# Designing a nanobody against bacterial inositol-1-monophosphatase

Target, bacterial inositol-1-monophosphatase: MNLMEFAIKIAKEAGELTIKEAEKGFKISKKGPRDLVTNADKASEKLIKSAIKKAFPDHGILAEESENDLKEIAKKDFIWIIDPIDGTTNYAHGIPNYSISIAVFATTYSESSKNFEYKGGELIAGVVHAPRLNETFYAAKDQGAFLNGKKIQVSTTKTLQDSVVATGFPYENKEEALPYFEKIVSRAQGIRRFGSAALDLCYLAAGRFDAFWELGLQPWDIAAGALIVQEAGGHLTDLNGAELDLFSKEILASNKHTHQEMIDTLNI

Starting nanobody, numbered sequentially along the chain: QLQLVESGGGLVQAGGSLRLSCTASGSALNMGWFRQGPGKEREFVAVIKVASGKTYYVDSVKGRFTISRDNAKNTLYLQMNSLKSEDTAVYYCAAQRLLSLGRYYWGKGTRVTVSS

The predicted pose of the binder on its target:
């Protein structure tokens, strides 16, 4: 079973767990001001981590509800990046817009390739599973992006005026995001704030949204969705158009056509 | 930002040796060397995974080139022995951060010329 197929399987199993945990009732905790976690987040993460450790004991894991030793994780050849519930607030309130997000980052090279193209570290597999929406978005590097087995691609919308743009607000310092929101809402066809960054990126990849921006996301919020956007023909940068890594504080994703206008507008 | 500064290039006769250096201004997941010969595309030479020390080489330089790193100085080295005219190129230091989405950091390059 390849890494993408394994990730899809465990994301669906975790999705079933989140539905059962909601039926039983759940305990809500806070990780900081306005940042929530449930017993389901922790149970979902435990299920996913246990499956990965059993199948791939030498792989690294970077996960939202865990202590992460980046120095030890960086030694591994593969790193699993896990958000056990992206959209915990929605989940806690019974709103179906949440997902399980799992990505795999390769940190090493294969010496067996005579025509070896130096890729370095790169995302190689990603899945975002929305159990209550019955939607599974996934991609593997150079294989395209898919929704429920059907290939997807970004939209061809060319202007912000015709665009539906998604965003979210960081758990802290929401005031930092307000100027950006004001600039975009006055120029876009519409803004959506659905409460799941991973799903927002997947909706971009499926052509339902035309751009996405957000501040203050963590690697597990972005990783799977970023690969899915890339494999669907989209583009990701920071808010100034620079290339990024998953620890960047700012992300702008688009269908490519809207990218420069988004940069220009965000920087008024 | 991660800045990379190469040094150590120069003119050398075939069969000779050179040692290239690259000092980095920050941490990286992988550091390596690429080269671009006259009229050719940039090609991979060698890489070291910073955290583990694991190394990888293109076949044409195996046994002749050794990549290493001084962690205290955050400095990458390429020891080039038994140089051939085919090794003539501009050599670039390159690096990636952990969880890069395609960002490579590049130095400006250092020229190596191997005369016959």
């Amino acid at each position: 079973m390849n890494l993408m197929e394994f990730a899809i399987k465990i994301a669906k199993e975790a999705g079933e767990l989140t539905i059962k945990e909601a039926e039983k009732g759940f305990k809500i905790s806070k990780k900081g001001p306005r940042d929530l976690v449930t017993n389901a987040d922790k149970a979902s993460e435990k299920l996913i981590k246990s499956a990965i450790k059993k199948a791939f004991p030498d792989h690294g894991i970077l996960a939202e509800e865990s202590e992460n030793d980046l120095k030890e994780i960086a030694k591994k050849d593969f790193i699993w990046i896990i958000d056990p519930i992206d959209g915990t607030t929605n989940y806690a309130h019974g709103i179906p817009n949440y997902s399980i997000s799992i990505a795999v980052f390769a940190t090493t090279y294969s010496e067996s390739s005579k025509n070896f193209e130096y890729k370095g570290g790169e995302l190689i597999a990603g899945v975002v599973h929305a159990p209550r929406l019955n939607e599974t978005f996934y991609a593997a590097k150079d294989q395209g992006a898919f929704l429920n087995g059907k290939k997807i691609q970004v939209s061809t919308t060319k202007t912000l005026q015709d665009s539906v743009v998604a965003t979210g607000f960081p758990y802290e310092n929401k005031e930092e995001a307000l100027p950006y929101f004001e600039k975009i809402v006055s120029r876009a066809q519409g803004i959506r704030r659905f409460g799941s960054a991973a799903l927002d990126l997947c909706y971009l990849a499926a052509g339902r949204f035309d751009a996405f921006w957000e501040l203050g996301l963590q690697p597990w919020d972005i990783a799977a969705g970023a690969l899915i956007v890339q494999e669907a023909g989209g583009h990701l940068t920071d808010l100034n158009g620079a290339e990024l890594d998953l620890f960047s504080k700012e992300i702008l994703a688009s269908n490519k056509h809207t990218h420069q206008e988004m940069i220009d507008t965000l920087n008024i | 930002q991660l800045q990379l500064v190469e040094s150590g290039g120069g003119l050398v006769q075939a069969g000779g040796s050179l040692r290239l250096s690259c000092t980095a201004s920050g941490s990286a997941l992988n550091m390596g060397w690429f080269r671009q010969g006259p009229g050719k595309e940039r090609e991979f030479v060698a890489v070291i995974k910073v955290a583990s020390g694991k190394t990888y080489y293109v076949d044409s330089v195996k046994g002749r080139f050794t990549i290493s790193r001084d962690n205290a100085k955050n400095t990458l080295y390429l020891q080039m022995n038994s140089l051939k005219s085919e090794d003539t190129a501009v050599y670039y230091c390159a690096a990636q951060r952990l969880l890069s989405l395609g960002r490579y950091y590049w130095g400006k390059g250092t020229r190596v010329t191997v005369s016959s």

All structures and binding outcomes described here were predicted by computation rather than measured.

## The rim near target K75 and the hydrophobic patch

The starting nanobody was the first template, the best sequence so far on which swaps were made. The first design changed K to N at position 49 and Q to R at position 96. K49 had formed a salt bridge with target D77 and hydrogen bonds to K75, K76 and T107, while Q96 had touched target G120 and G121. Following these swaps, the complex was predicted to be about equally stable, and the template stayed. N49 bonded only to the backbone of target A74, but a new salt bridge from R96 to target E122 may have compensated.

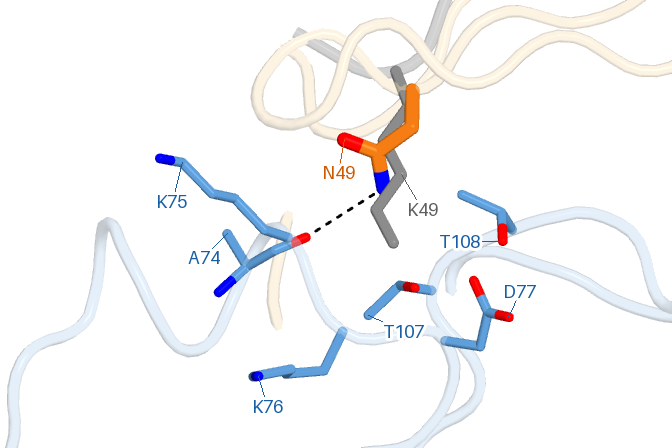
K to N at position 49 near target K75, D77 and T107, with the old side chain gray, the new one orange and target residues blue. Throughout, dashed lines are the polar contacts of just the one model drawn; the text follows the consensus of the predictions, so the two can differ.

The next design changed L to I at position 99 and Y to R at position 104. L99 had rested in a hydrophobic patch of target I81, F105, P219, L246 and F247, and Y104 against target Y118 and K119. The variant was predicted to perform worse than the template. I99 lost target P219, while R104 still reached Y118. Isoleucine branches close to the backbone and may have fitted the patch less well.

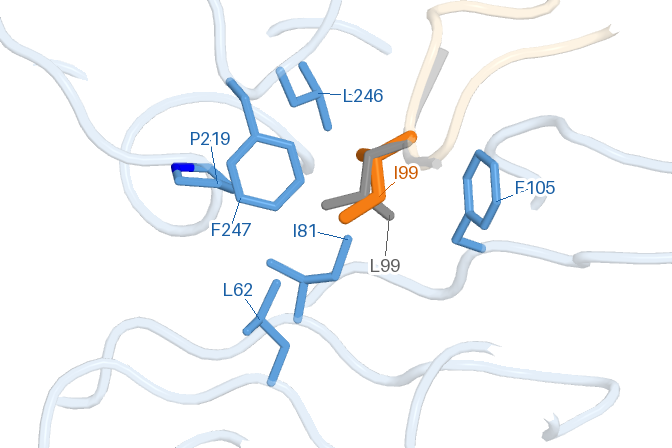
L to I at position 99, with target I81, F105, P219 and F247.

Another design changed A to M at position 51 and K to H at position 54. A51 had sat against helical target residues A74 and K75, and K54 had paired with target D77. This variant was a worse predicted binder than the template. M51 touched only K75, and H54 had no lasting contact. Histidine is mostly uncharged, so the lost salt bridge was a plausible cost, as was extra bulk beside the helix.

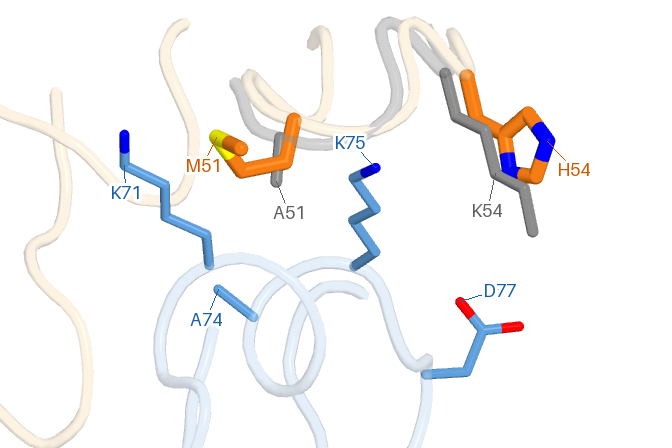
A to M at position 51 and K to H at position 54, with target A74, K75 and D77.

## The target loops around L244 and G120

The fourth design changed Y to W at position 56 and L to P at position 101. Y56 had touched target T108, Y109 and E111. L101 had contacted target L123, A226 and L246, and shared a backbone hydrogen bond with L244. Following the swaps, the modelled complex was about as stable, so the template stayed. W56 kept T108 and Y109. Proline, lacking an amide hydrogen, lost the backbone bond, but its packing against target F105, E122, L123 and L246 perhaps made up for that.

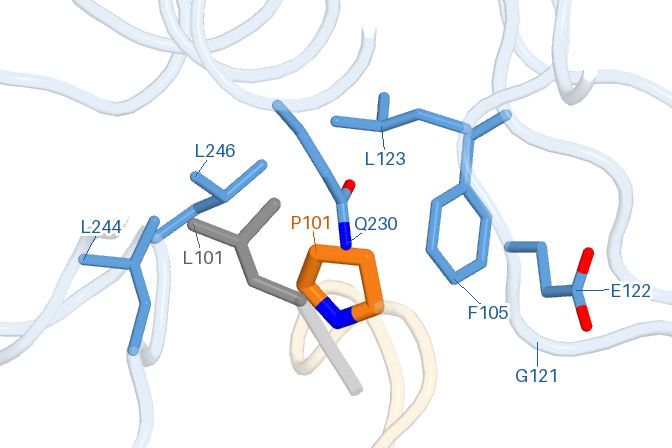
L to P at position 101, with target F105, L123, L244 and L246.

Next came L to Y at position 98 and L to Q at position 101. L98 had touched target A74 and F247, and L101 the nonpolar surface around target L244. Against the target, this variant was predicted to perform far worse than the template. Y98 met target F105, L246 and F247, while Q101 gave up leucine's contacts for target Q230. Binder L99 also lost target I81 and P219, suggesting that the more polar pair disturbed packing along the binder's loop.

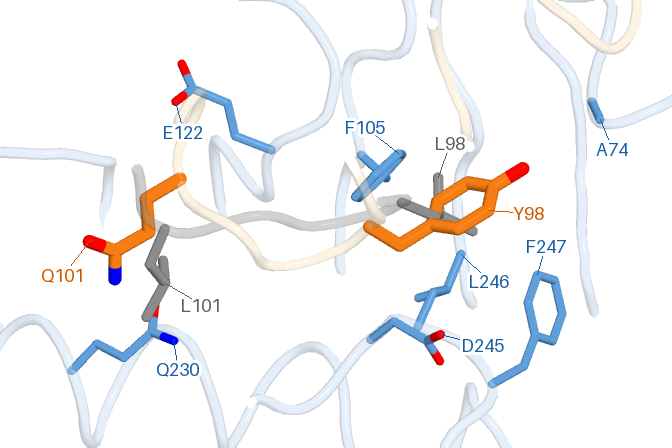
L to Y at position 98 and L to Q at position 101 near target F105, Q230 and F247, with the old binder overlaid on the new pose.

The sixth design changed Q to N at position 96 and Y to N at position 104. The old residues had lined target Y118 through G121. The variant was about as good a predicted binder as the template, which was retained. N96 still touched target G120 and G121, whereas N104 made no consistent contact. The tyrosine may have been dispensable, or offset by a new salt bridge from binder R103 to target E243.

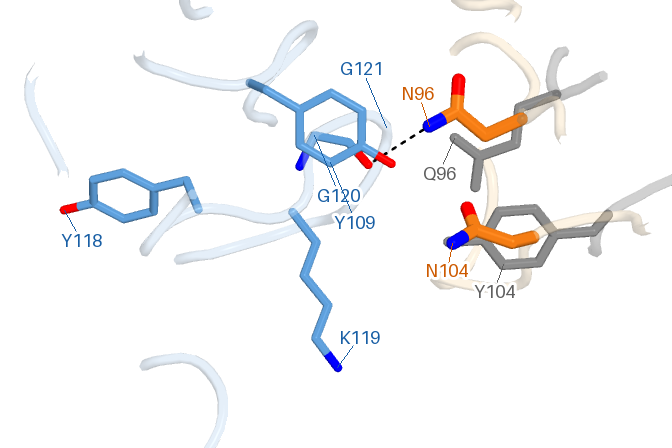
Q to N at position 96 and Y to N at position 104, with target Y118 through G121.

The following design changed T to K at position 55 and Q to Y at position 96. T55 had only grazed target E111, while Q96 had bonded to the backbone of target G121. With these swaps, the complex was predicted to be far less stable. No reliable pose emerged, so contacts could not explain the loss.

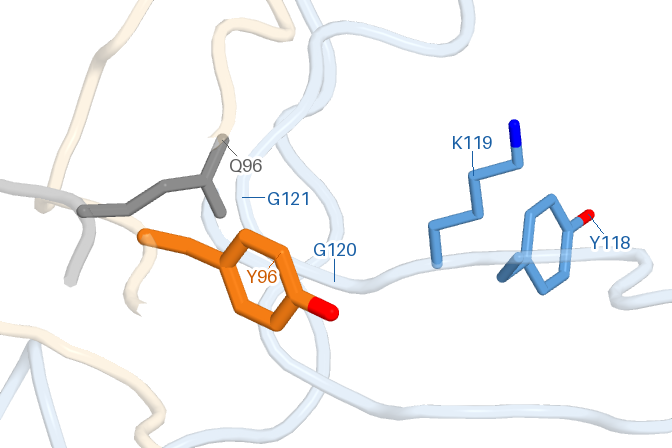
Q to Y at position 96, with target Y118 through G121.

The eighth design changed N to H at position 30 and L to V at position 98. N30 had bonded to the backbone of target T107, and L98 had spanned target A74 and F247. The variant was expected to perform worse than the template. H30 kept its bond and added packing, but V98 scarcely reached the target, and binder K49 lost its hold on target K75 and K76. Valine may have been too short.

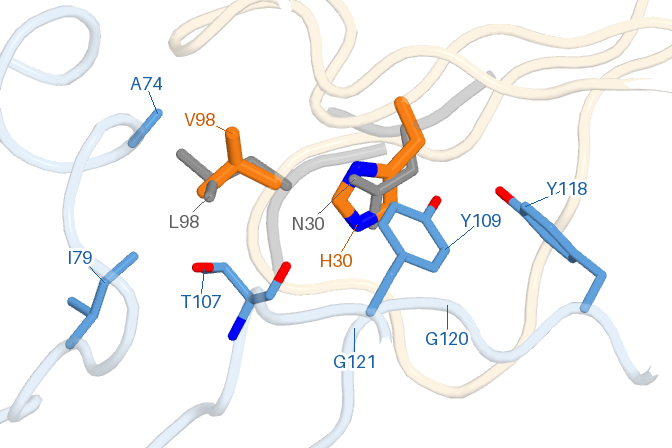
N to H at position 30 and L to V at position 98, with target A74, I79, T107 and Y109.

Then came L to I at position 101 and G to Y at position 102. L101 had packed around target L244 and bonded to its backbone, while G102 had brushed target E243. This was a worse predicted binder than the template. Y102 gained hydrogen bonds to target L236 and L244. I101 bonded through its backbone to target Q230 but packed only against L244, and the lost nonpolar contact possibly outweighed the gains.

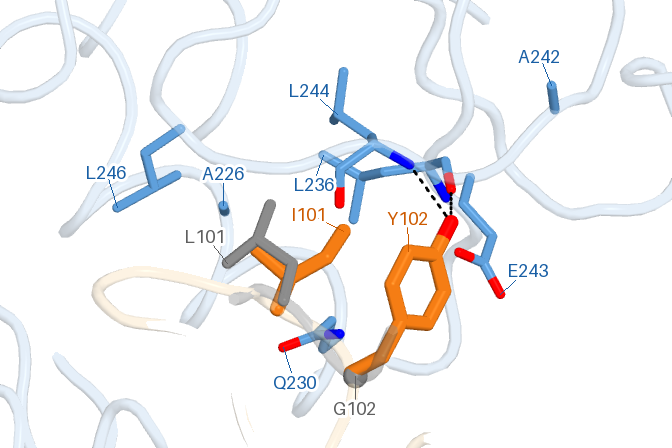
L to I at position 101 and G to Y at position 102, with target Q230, E243 and L244.

The tenth design changed L to Y at position 101 and Y to F at position 104. Besides packing, the old residues had bonded to the backbones of target L244 and K119, respectively. Following the swaps, the computed complex was less stable. Both rings preserved the packing, but both bonds vanished. Earlier designs had tolerated losing each bond, so the contacts gave no clear explanation.

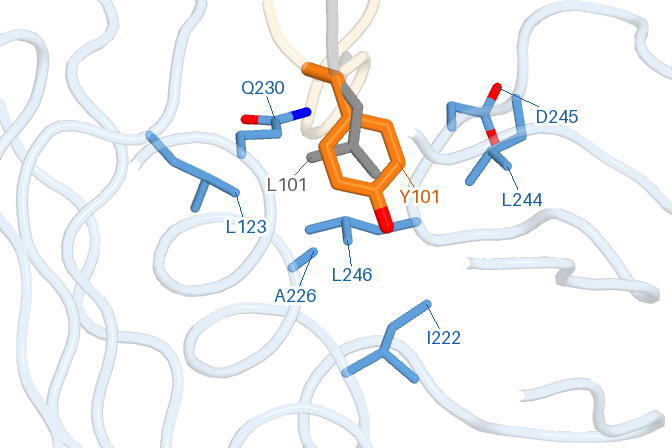
L to Y at position 101, with target L123, A226, L244 and L246.

## The patch around target F105 and the Y109 loop

The next design changed K to N at position 49 and L to F at position 99. K49 had engaged target K75 through D77 and T107, and L99 had occupied the hydrophobic patch. The variant was predicted to perform better than the template and replaced it. N49 hardly met the target. F99 kept the backbone bond to target L246 and traded P219 for the strand residues L62 and I79. The larger ring probably filled the patch more fully, although neither swap was tested alone.

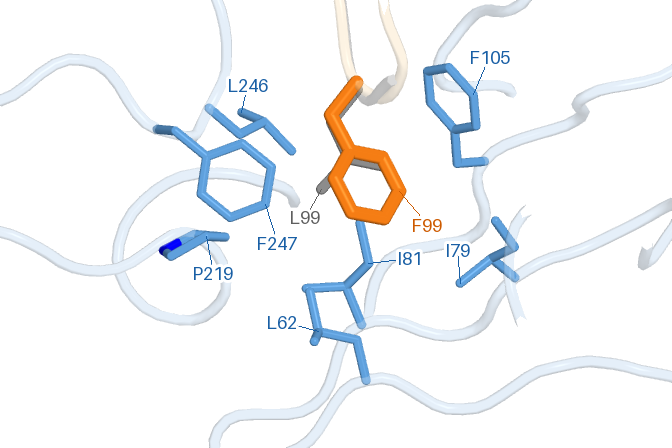
L to F at position 99, with target L62, I79, I81 and F105.

On this template, a design changed A to G at position 51 and Q to R at position 96. A51 had touched target A74 and K75, and Q96 target G120 and G121. The variant was a far worse predicted binder. R96 again paired with target E122, but G51 only skimmed the helix, binder L29 lost target F105 and T107, and F99 lost target L62. Since R96 had been tolerated earlier, removing alanine's methyl group was the likelier cause, though the template had also changed.

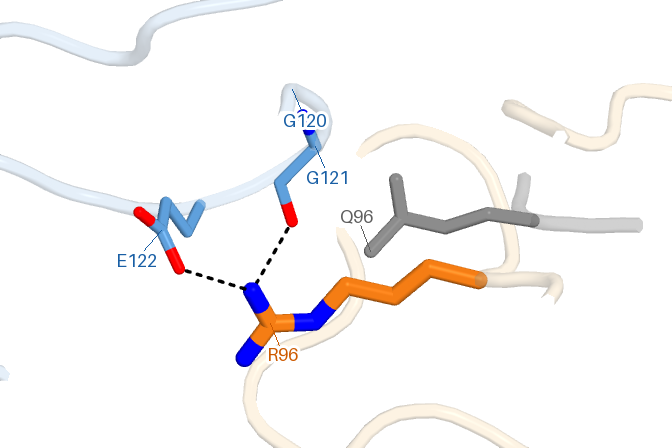
Q to R at position 96, with target G120, G121 and E122.

Another design changed L to N at position 98 and F to M at position 99. In the template, L98 had touched target L70, and F99 had spanned the patch. Following these swaps, the complex was predicted to be less stable. N98 lay against target D245, and M99 lost target L62, I79 and I81, suggesting that a flexible chain could not replace the broad ring.

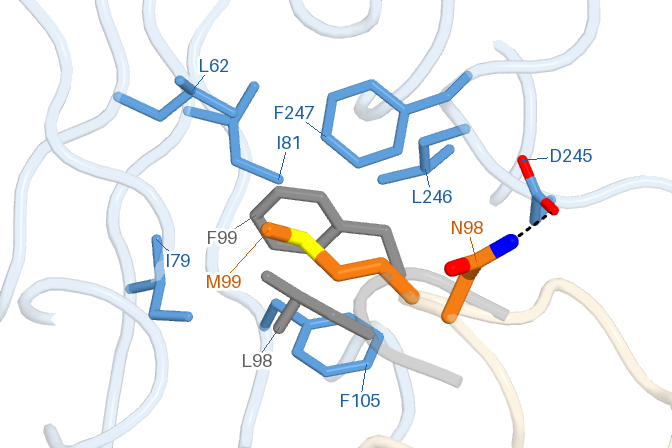
L to N at position 98 and F to M at position 99, with target L62, I79, I81 and D245.

The fourteenth design changed T to Y at position 55 and F to H at position 99. T55 had lacked a stable contact, while F99 had reached target L62, I79, I81 and F105. The variant was predicted to perform worse than the template. Y55 found no partner, and H99 touched only target D245 through F247. Its smaller, polar ring probably suited the nonpolar strands poorly.

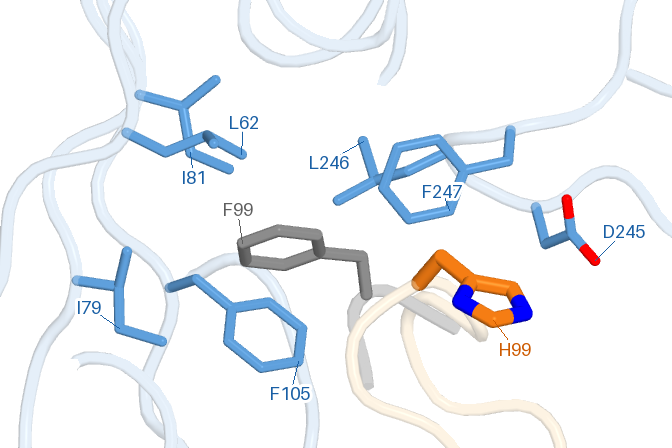
F to H at position 99, with target I81, F105, D245 and F247.

The next design changed T to E at position 55 and Y to N at position 56. T55 had no regular partner, and Y56 had leaned on target Y109 and E111. The variant was a better predicted binder and became the template. E55 made no lasting contact, but N56 and binder N30 bonded to the backbone of target Y109, and binder N30 and F34 packed against that residue. The smaller N56 may have let this loop settle closer, although E55 could also have contributed.

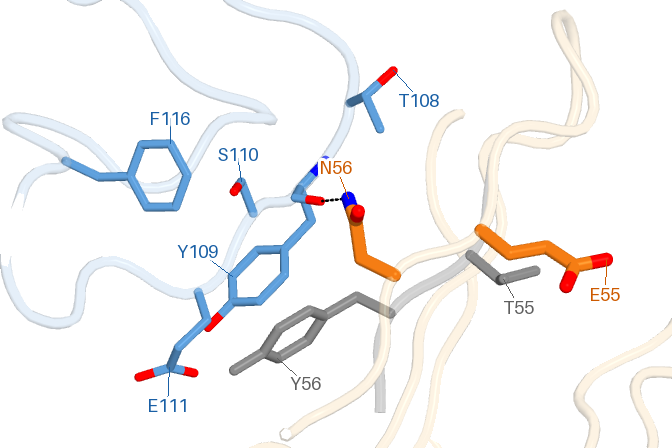
T to E at position 55 and Y to N at position 56, with target T108 through E111.

## The whole interface

The best design carried N49, E55, N56 and F99. It was predicted to bind far better than the starting nanobody, with moderate confidence in the modelled interface.

Final sequence: QLQLVESGGGLVQAGGSLRLSCTASGSALNMGWFRQGPGKEREFVAVINVASGKENYVDSVKGRFTISRDNAKNTLYLQMNSLKSEDTAVYYCAAQRLFSLGRYYWGKGTRVTVSS

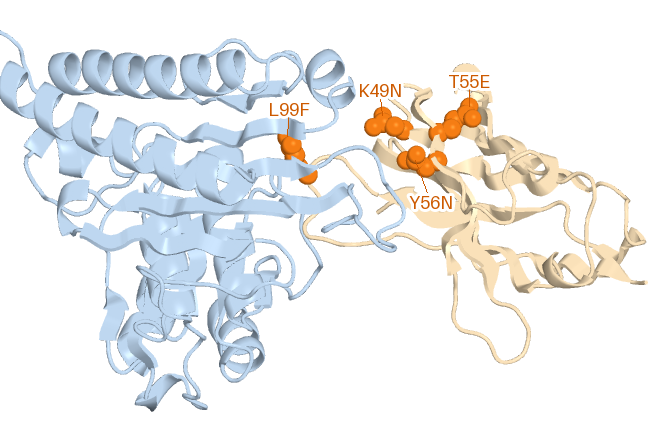
The final complex, with the target pale blue, the binder pale orange and side chains that differ from the start as orange spheres.

The predictions favored a nonpolar binder loop: phenylalanine at position 99 reaching target L62, I79, I81 and F105, flanked by leucines at 98 and 101. Around it, they favored alanine at 51 against the target helix, lysine at 54 beside target D77, and the E55 and N56 pair. In the final model, binder N30, F34, F44, V47, N56 and Y104 all gathered on target Y109.

Because swaps came in pairs, individual preferences remained inferences. The predictions disfavored designs with isoleucine, methionine or histidine at 99, and those with any tested replacement for A51 or L98. At 101, proline was the only replacement tolerated among those tried. New polar contacts generally did not rescue a design that gave up much of its hydrophobic packing.